The target was YunG from Bradyrhizobium: MSFDPDDVHRALCRAWSLATASQWTASNPAAGQCNVTSLLIHELFGGELLKTPLPAGEHFYNRIGGKRYDFTASQFDAPIDYLDLPASRADAERGATRDELAELRAAFGKRSSRSEG

The starting antibody Fv, with heavy (HC) and light (LC) chains each numbered sequentially: VH: QVQLQQSGPRLVRPSQTLSLTCAISGDSVTAKRTGWSWIRQSPSRGLEWLGRTLYHSEWINDYAVSVKSRITVNPDTSRNQFTLQLNSVTPEDTALYYCARASNTPTEPTGDAFDYWGQGTLVTVSS VL: QSALTQPASVSGSPGQSITISCTGTSSDVRYMKLLNWYQQHPDKAPKVLLYEVSKRASGVSSRFSGSKSGNTASLTISGLQAEDQADYHCSSLDSDKLTVFGGGTKLTVL

Predicted complex (target, then binder):
Amino acid sequence: MSFDPDDVHRALCRAWSLATASQWTASNPAAGQCNVTSLLIHELFGGELLKTPLPAGEHFYNRIGGKRYDFTASQFDAPIDYLDLPASRADAERGATRDELAELRAAFGKRSSRSEG
Amino acid sequence: QVQLQQSGPRLVRPSQTLSLTCAISGDSVTAKRTGWSWIRQSPSRGLEWLGRTLYHSEWINDYAVSVKSRITVNPDTSRNQFTLQLNSVTPEDTALYYCARASNTPTEPTGDAFDYWGQGTLVTVSS
Amino acid sequence: QSALTQPASVSGSPGQSITISCTGTSSDVRYMKLLNWYQQHPDKAPKVLLYEVSKRASGVSSRFSGSKSGNTASLTISGLQAEDQADYHCSSLDSDKLTVFGGGTKLTVL
Repeated sequence: MSFDPDDVHRALCRAWSLATASQWTASNPAAGQCNVTSLLIHELFGGELLKTPLPAGEHFYNRIGGKRYDFTASQFDAPIDYLDLPASRADAERGATRDELAELRAAFGKRSSRSEG
Repeated sequence: QVQLQQSGPRLVRPSQTLSLTCAISGDSVTAKRTGWSWIRQSPSRGLEWLGRTLYHSEWINDYAVSVKSRITVNPDTSRNQFTLQLNSVTPEDTALYYCARASNTPTEPTGDAFDYWGQGTLVTVSS
Repeated sequence: QSALTQPASVSGSPGQSITISCTGTSSDVRYMKLLNWYQQHPDKAPKVLLYEVSKRASGVSSRFSGSKSGNTASLTISGLQAEDQADYHCSSLDSDKLTVFGGGTKLTVL
């Protein structure tokens, strides 16, 4: 799958589940998904991991080709302040288990390889 | 306060398309973290969820396996409503049809529960 | 999870406590944490009582409580009142993240 942000976001929405983050709900599928999602996007498409502090903790996202992408922004009620701080894989991994990341990787792979979507 | 107002025909002939509308007041059909569902109820099957439309940067639709070949749920942002279209109906589609909202925001957590329902539309499918 | 099983009916006397069960038939118990309960009086739409197993919806009496153990959720109504006579439905998600309802339980207050 080449990097097309709309196709990537569509595949992520269908791949997110309680297996990829315990905060998931059908009405808010991006809830709790920022760690596993930023890690997977970095793994597949390269670029940089970024973070910004929020009252509830650090929020992770990506820079790809010089542009910011927050695929899990829909979990928030209002726009957030992006400080675009550098993040390491270790930073993002503290809020994600190996099983959660592995599950997202598998579910995203199935969604991105299907001809119907 | 959120209100869901249903409209549509109460009698549909076999093989025709059942079309119902759910008008929303007090909320937006494009509200974040909010799904808009159709649910039906019959004595033989009880409550049966049929499908949902949800805006998440784009419209995402999910349908029950039992009807997914025949169903479409369409949002209409200009009228702030959503519709049910169920094609090729049979007498087994006779039921009381409800529209319902499921919303789950950080300020209003409801766990995907259907917190607002329409008034219900009894649809009879017969010749 | 393909279905949720509820008893067809339960009964109790005013002032007693009763429990209605809802059991999933799927091995994936993960979605039971998102189980909801609805009350439905005759000729009315369902009304949410509990969400996420045990959390009460706004305006719902503390007489309604919920719990789960494994693949079974329970709705308990304490201090039973005549107005509690209604149908009770549980709902959750199946393994495809699609909504499923239980068959419903008719509560009769004797």

All structures and binding effects were computed, not measured, and may be mistaken.

The first mutant carried LC p.Arg30Trp in CDR-L1, where the arginine lay against YunG Leu18. Predicted binding was essentially unchanged, and the starting Fv remained the working design. Tryptophan reached target Ala19 as well as Leu18, but some HC contacts disappeared, possibly offsetting the added surface.

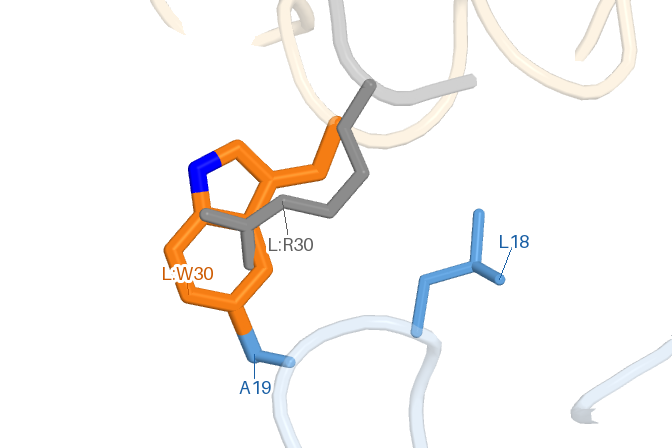
LC p.Arg30Trp beside target Leu18 and Ala19, with the old side chain gray, the new one orange and target residues blue. Each close-up shows one of several predicted models, with close polar atoms joined by dashes; a bond that most other predictions lack is treated as absent in the text.

The second mutant combined HC p.Arg33Asn, HC p.Pro106His and LC p.Lys33Phe. The arginine had formed a salt bridge with YunG Asp77 and hydrogen bonds to the Ser74 and Phe76 backbone. The proline had also touched Asp77, while the lysine met target Leu18 and Ser22. Together the mutations were predicted to weaken binding greatly and were dropped. No reliable complex emerged, and no single mutation could be blamed.

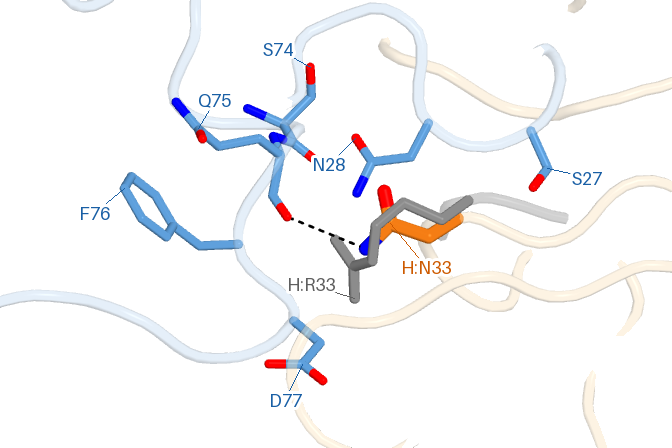
HC p.Arg33Asn with target Asn28 and Ser74 to Asp77.

HC p.Asp112Leu replaced a CDR-H3 aspartate that rested against YunG Thr25 and Ala26, hydrogen-bonding to the backbone of Ala26 and Ser27 and to the Ser27 hydroxyl. A severe weakening of binding was predicted, so aspartate stayed. The mutant could not be placed with confidence, but a bulky, branched hydrocarbon may have fitted poorly against this polar loop.

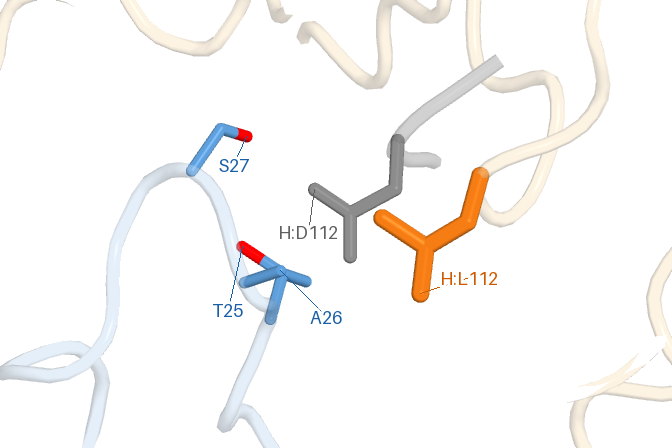
HC p.Asp112Leu with target Thr25, Ala26 and Ser27.

Pairing HC p.Arg33Trp with LC p.Lys33Leu removed the arginine that bridged to YunG Asp77 and the lysine that bonded to the backbone of target Ser22. The pair was predicted to weaken binding sharply and was set aside. Without a dependable structure or either single mutant, the cause remained open.

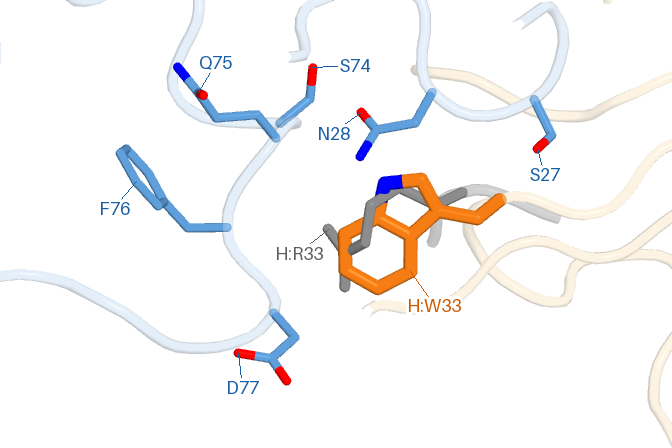
HC p.Arg33Trp with target Ser27, Asn28 and Asp77.

In CDR-H2, HC p.Glu58Phe exchanged a glutamate that formed a salt bridge with YunG Arg10. This mutation was predicted to strengthen binding and entered the working design. Phenylalanine lay across His9, Arg10 and Cys13 on a target helix. Covering that face with a ring was probably worth more than the ion pair, since charged groups pay a price for shedding water.

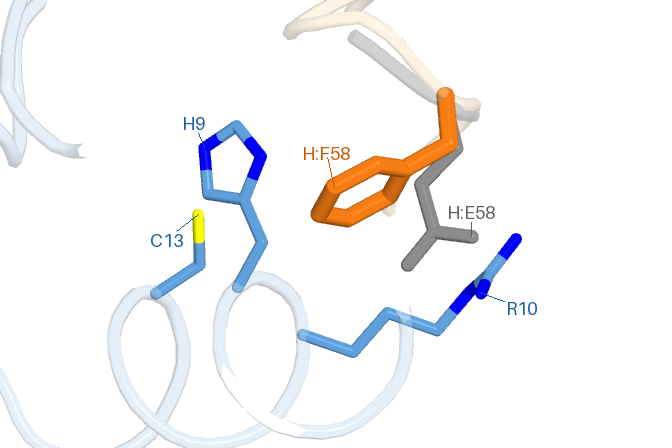
HC p.Glu58Phe with target His9, Arg10 and Cys13.

Next door, HC p.Ser57Thr added a methyl group to a serine that only grazed YunG His9. Binding was predicted to stay about level, and serine was retained. Threonine made fuller contact with His9, apparently too small a gain to matter.

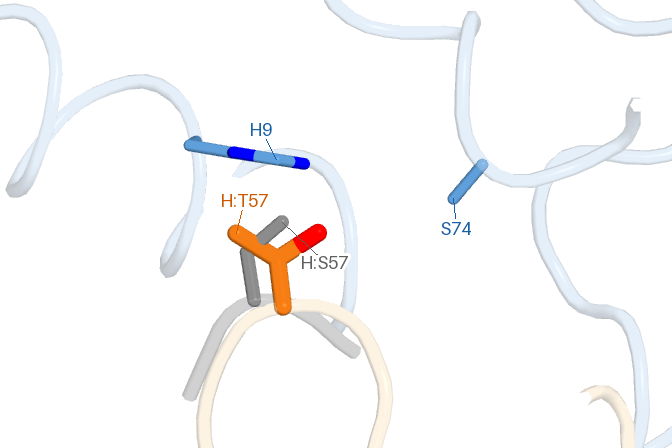
HC p.Ser57Thr with target His9 and Ser74.

HC p.Arg52Gly removed a CDR-H2 side chain that had only marginal contact with YunG Ala26. It was predicted to weaken binding and was not kept. Glycine made no lasting contact, and the antibody shifted, with HC Arg33 losing contacts to target Asn28, Phe76 and Asp77 while others formed elsewhere. HC Arg52 may have braced the binding loops in a way flexible glycine could not.

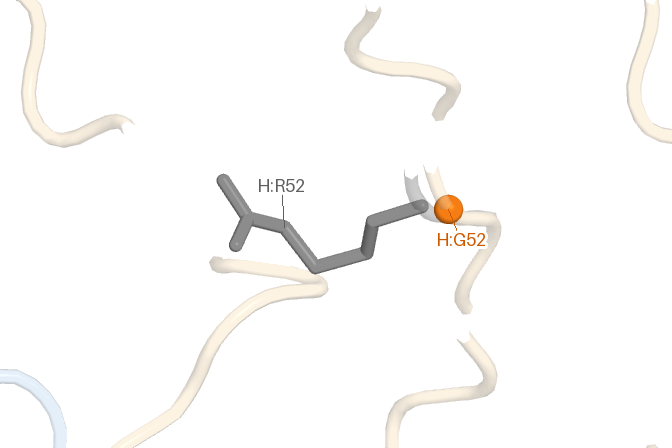
HC p.Arg52Gly, with the earlier binder superimposed on the new pose.

HC p.Asn61Tyr altered a CDR-H2 residue whose backbone hydrogen-bonded to YunG Arg14. The prediction showed little change in binding, and the working design stood. Tyrosine kept the same bond, as might be expected for an interaction made by the main chain.

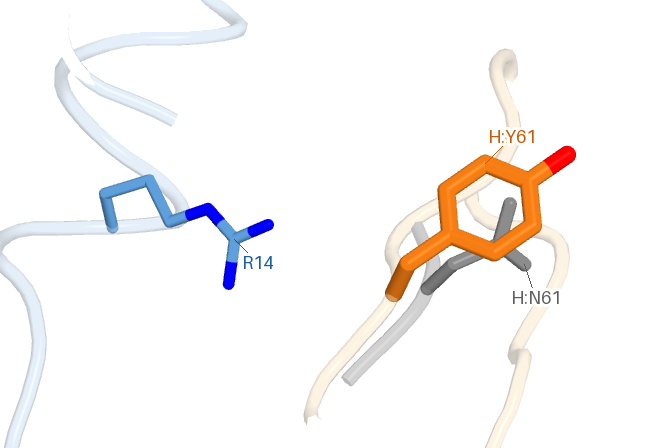
HC p.Asn61Tyr with target Arg14.

With HC p.Asp112Val, a shorter branched residue replaced the aspartate bonded to YunG Ala26 and Ser27. Binding was predicted to weaken substantially, and the mutation was discarded. Valine merely brushed Ala26, while HC Arg33 lost contacts with target Phe76 and Asp77. Like leucine, it probably brought awkward nonpolar bulk to the loop without replacing the hydrogen bonds.

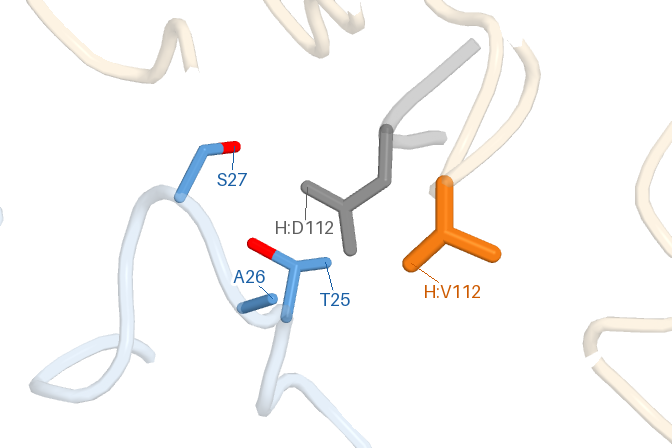
HC p.Asp112Val with target Thr25, Ala26 and Ser27.

Another mutant joined HC p.His56Ile, HC p.Ile60Gln and HC p.Asp112Ala. On YunG, the histidine had touched Cys13 and Pro29 and hydrogen-bonded to Ser74, the isoleucine had touched Cys13, and the aspartate had held Ala26 and Ser27. The combination left predicted binding about the same and was not adopted. HC Ile56 preserved the packing without the hydrogen bond, HC Gln60 met target Arg14, and HC Ala112 scarcely reached the loop. Losing the aspartate's bonds was thus tolerable here, perhaps because alanine was too small to crowd the site, although the other mutations may have compensated.

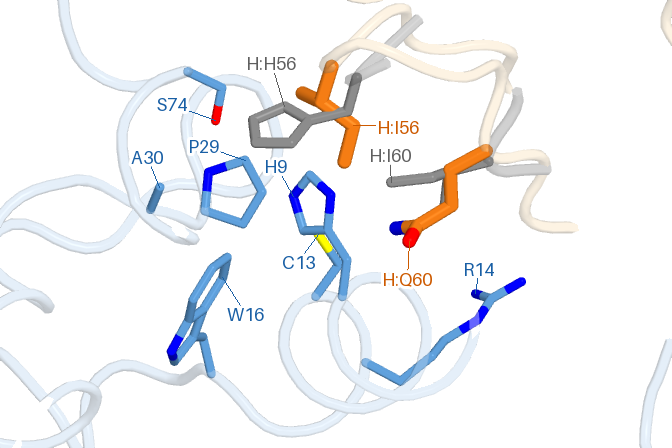
HC p.His56Ile and HC p.Ile60Gln with target Cys13, Arg14, Pro29 and Ser74.

HC p.Arg33Trp was then combined with HC p.Thr34Ser and HC p.Ile60Leu. The CDR-H1 arginine had engaged YunG Asn28 and Ser74 to Asp77, the threonine had skimmed Ser27, and the isoleucine had contacted Cys13. This set was predicted to strengthen binding, and all three mutations were carried forward. Tryptophan lay against target Asn28 and Asp77, serine had no stable partner, and leucine still met Cys13. Meanwhile, HC Lys32 took over the hydrogen bonds to the backbone of target Ser74 and Phe76, which may have made the arginine dispensable. No mutation could be credited alone, but the tryptophan was evidently acceptable in this company.

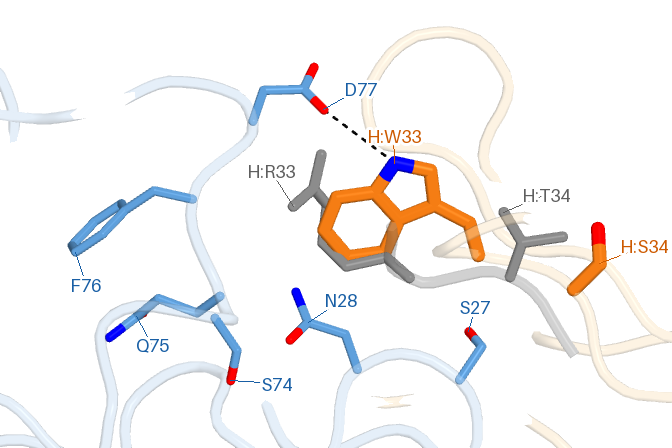
HC p.Arg33Trp and HC p.Thr34Ser with target Ser27, Asn28 and Ser74 to Asp77.

HC p.His56Val replaced the histidine, which now touched YunG Asn28 and Pro29 and still bonded to Ser74. Neither strengthening nor weakening of binding was predicted, so histidine remained. Valine made only glancing contact with target His9 and Cys13, while HC Trp33 replaced HC Lys32 in bonding to the Ser74 backbone. As with isoleucine, the histidine's hydrogen bond appeared expendable.

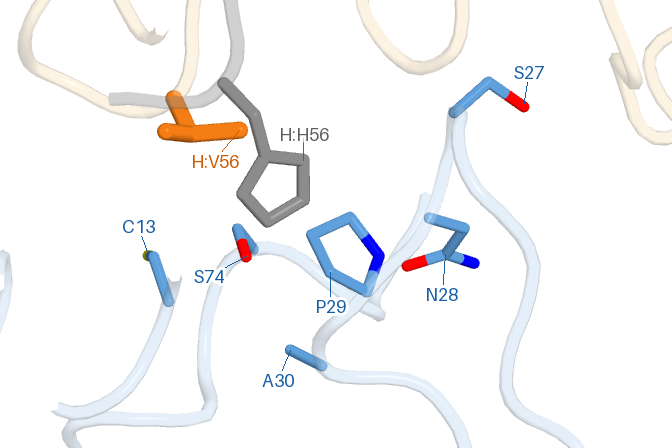
HC p.His56Val with target Cys13, Asn28, Pro29 and Ser74.

HC p.Gly35Leu and LC p.Arg30Leu came together. The CDR-H1 glycine had no persistent contact, and the arginine by now rested on YunG Ala19. The pair was predicted to strengthen binding and joined the working design. HC Leu35 reached target Ala26 and Ser27, LC Leu30 covered Leu18 and Ala19, and HC Trp33 and HC Leu54 gained contact with Ser27. Filling the space beside the glycine was a plausible cause, particularly as tryptophan at LC position 30 had made similar contacts without benefit, but neither leucine was tested alone.

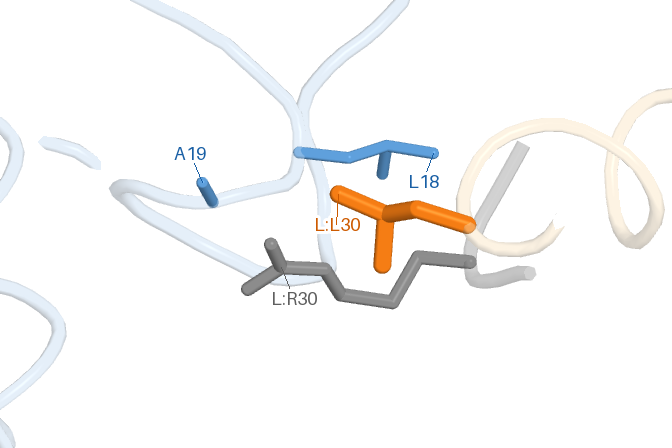
LC p.Arg30Leu with target Leu18 and Ala19.

A further mutant carried HC p.Phe58Leu and HC p.Asp112Tyr, changing the ring on YunG His9, Arg10 and Cys13 and the aspartate bonded to Ala26 and Ser27. Predicted binding weakened greatly, and neither was retained. Leucine reached only His9, whereas tyrosine lay along the target loop and hydrogen-bonded to the Thr25 and Ser27 side chains instead of the backbone. HC Trp33 lost contact with target Ser27 and Asp77. Reduced helix coverage, crowding at the loop, or both could have been responsible.

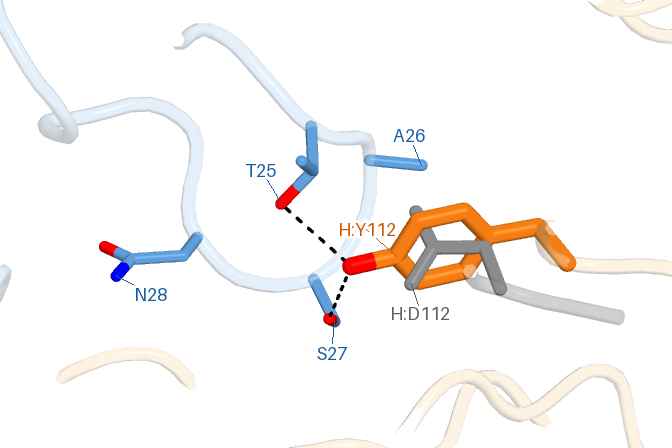
HC p.Asp112Tyr with target Thr25 to Asn28.

LC p.Tyr31Phe removed the hydroxyl from a CDR-L1 ring nestled against YunG Leu18 and Trp24. The mutation was predicted to weaken binding, so tyrosine was kept. Phenylalanine had the same partners, and only a contact between HC His56 and target Asn28 vanished. The contacts did not readily explain the result.

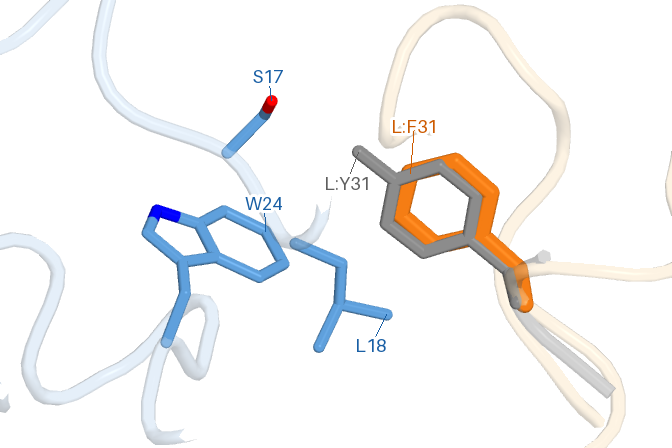
LC p.Tyr31Phe with target Ser17, Leu18 and Trp24.

HC p.Lys32Gly, HC p.Leu35Thr and HC p.Phe58Gly were tried jointly. On YunG, the lysine had bonded to the Ser74 and Phe76 backbone, the leucine had covered Ala26 and Ser27, and the phenylalanine had spanned His9, Arg10 and Cys13. The mutant was predicted to weaken binding severely and was rejected. HC Gly32 just grazed target Ser27, HC Thr35 touched only Ser27, and HC Gly58 had no consistent contact. The loss probably reflected trimming several contact points at once, though their shares could not be separated.

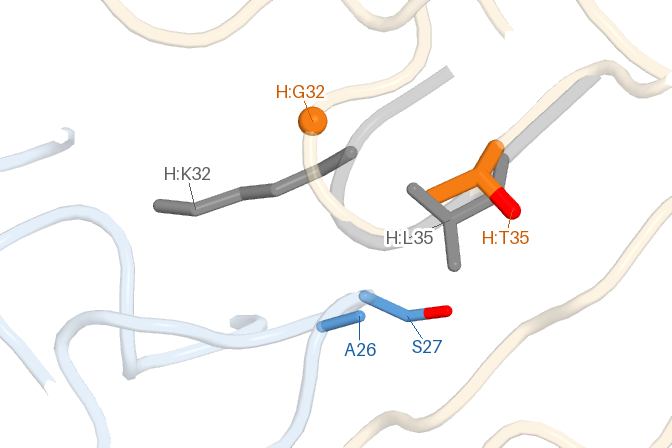
HC p.Lys32Gly and HC p.Leu35Thr with target Ala26 and Ser27, the earlier binder superimposed on the new pose.

The highest-ranked design therefore carried HC p.Arg33Trp, p.Thr34Ser, p.Gly35Leu, p.Glu58Phe and p.Ile60Leu, together with LC p.Arg30Leu. Its interface was modelled with confidence, and the combined mutations were predicted to strengthen binding greatly over the starting Fv.

Its sequence was: VH: QVQLQQSGPRLVRPSQTLSLTCAISGDSVTAKWSLWSWIRQSPSRGLEWLGRTLYHSFWLNDYAVSVKSRITVNPDTSRNQFTLQLNSVTPEDTALYYCARASNTPTEPTGDAFDYWGQGTLVTVSS VL: QSALTQPASVSGSPGQSITISCTGTSSDVLYMKLLNWYQQHPDKAPKVLLYEVSKRASGVSSRFSGSKSGNTASLTISGLQAEDQADYHCSSLDSDKLTVFGGGTKLTVL

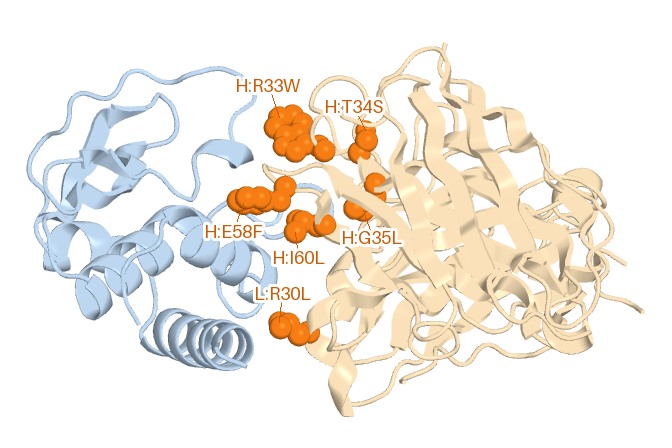
The whole complex, with YunG pale blue, the antibody pale orange and side chains that differ from the start as orange spheres.

Overall, the predictions favored broad packing against YunG, supported by hydrogen bonds to its backbone. The target helix at His9, Arg10 and Cys13 was best served by an aromatic ring at HC 58, with an aliphatic residue at HC 60. The target loop from Ala26 to Asn28 suited tryptophan at HC 33, leucine at HC 35 and a compact hydrogen-bond acceptor, aspartate, at HC 112, while HC Lys32 held the backbone of target Ser74 and Phe76. The tryptophan and leucine were supported only in combination with other mutations. Target Leu18 and Trp24 were covered by LC leucines at 30, 34 and 93 and by LC Tyr31, which was preferred to phenylalanine. HC positions 56, 57 and 61 tolerated the replacements tried. The predictions argued against branched hydrocarbons at HC 112 and glycine at HC 52 and, less directly, against a large ring at HC 112 or a smaller residue in place of HC Phe58.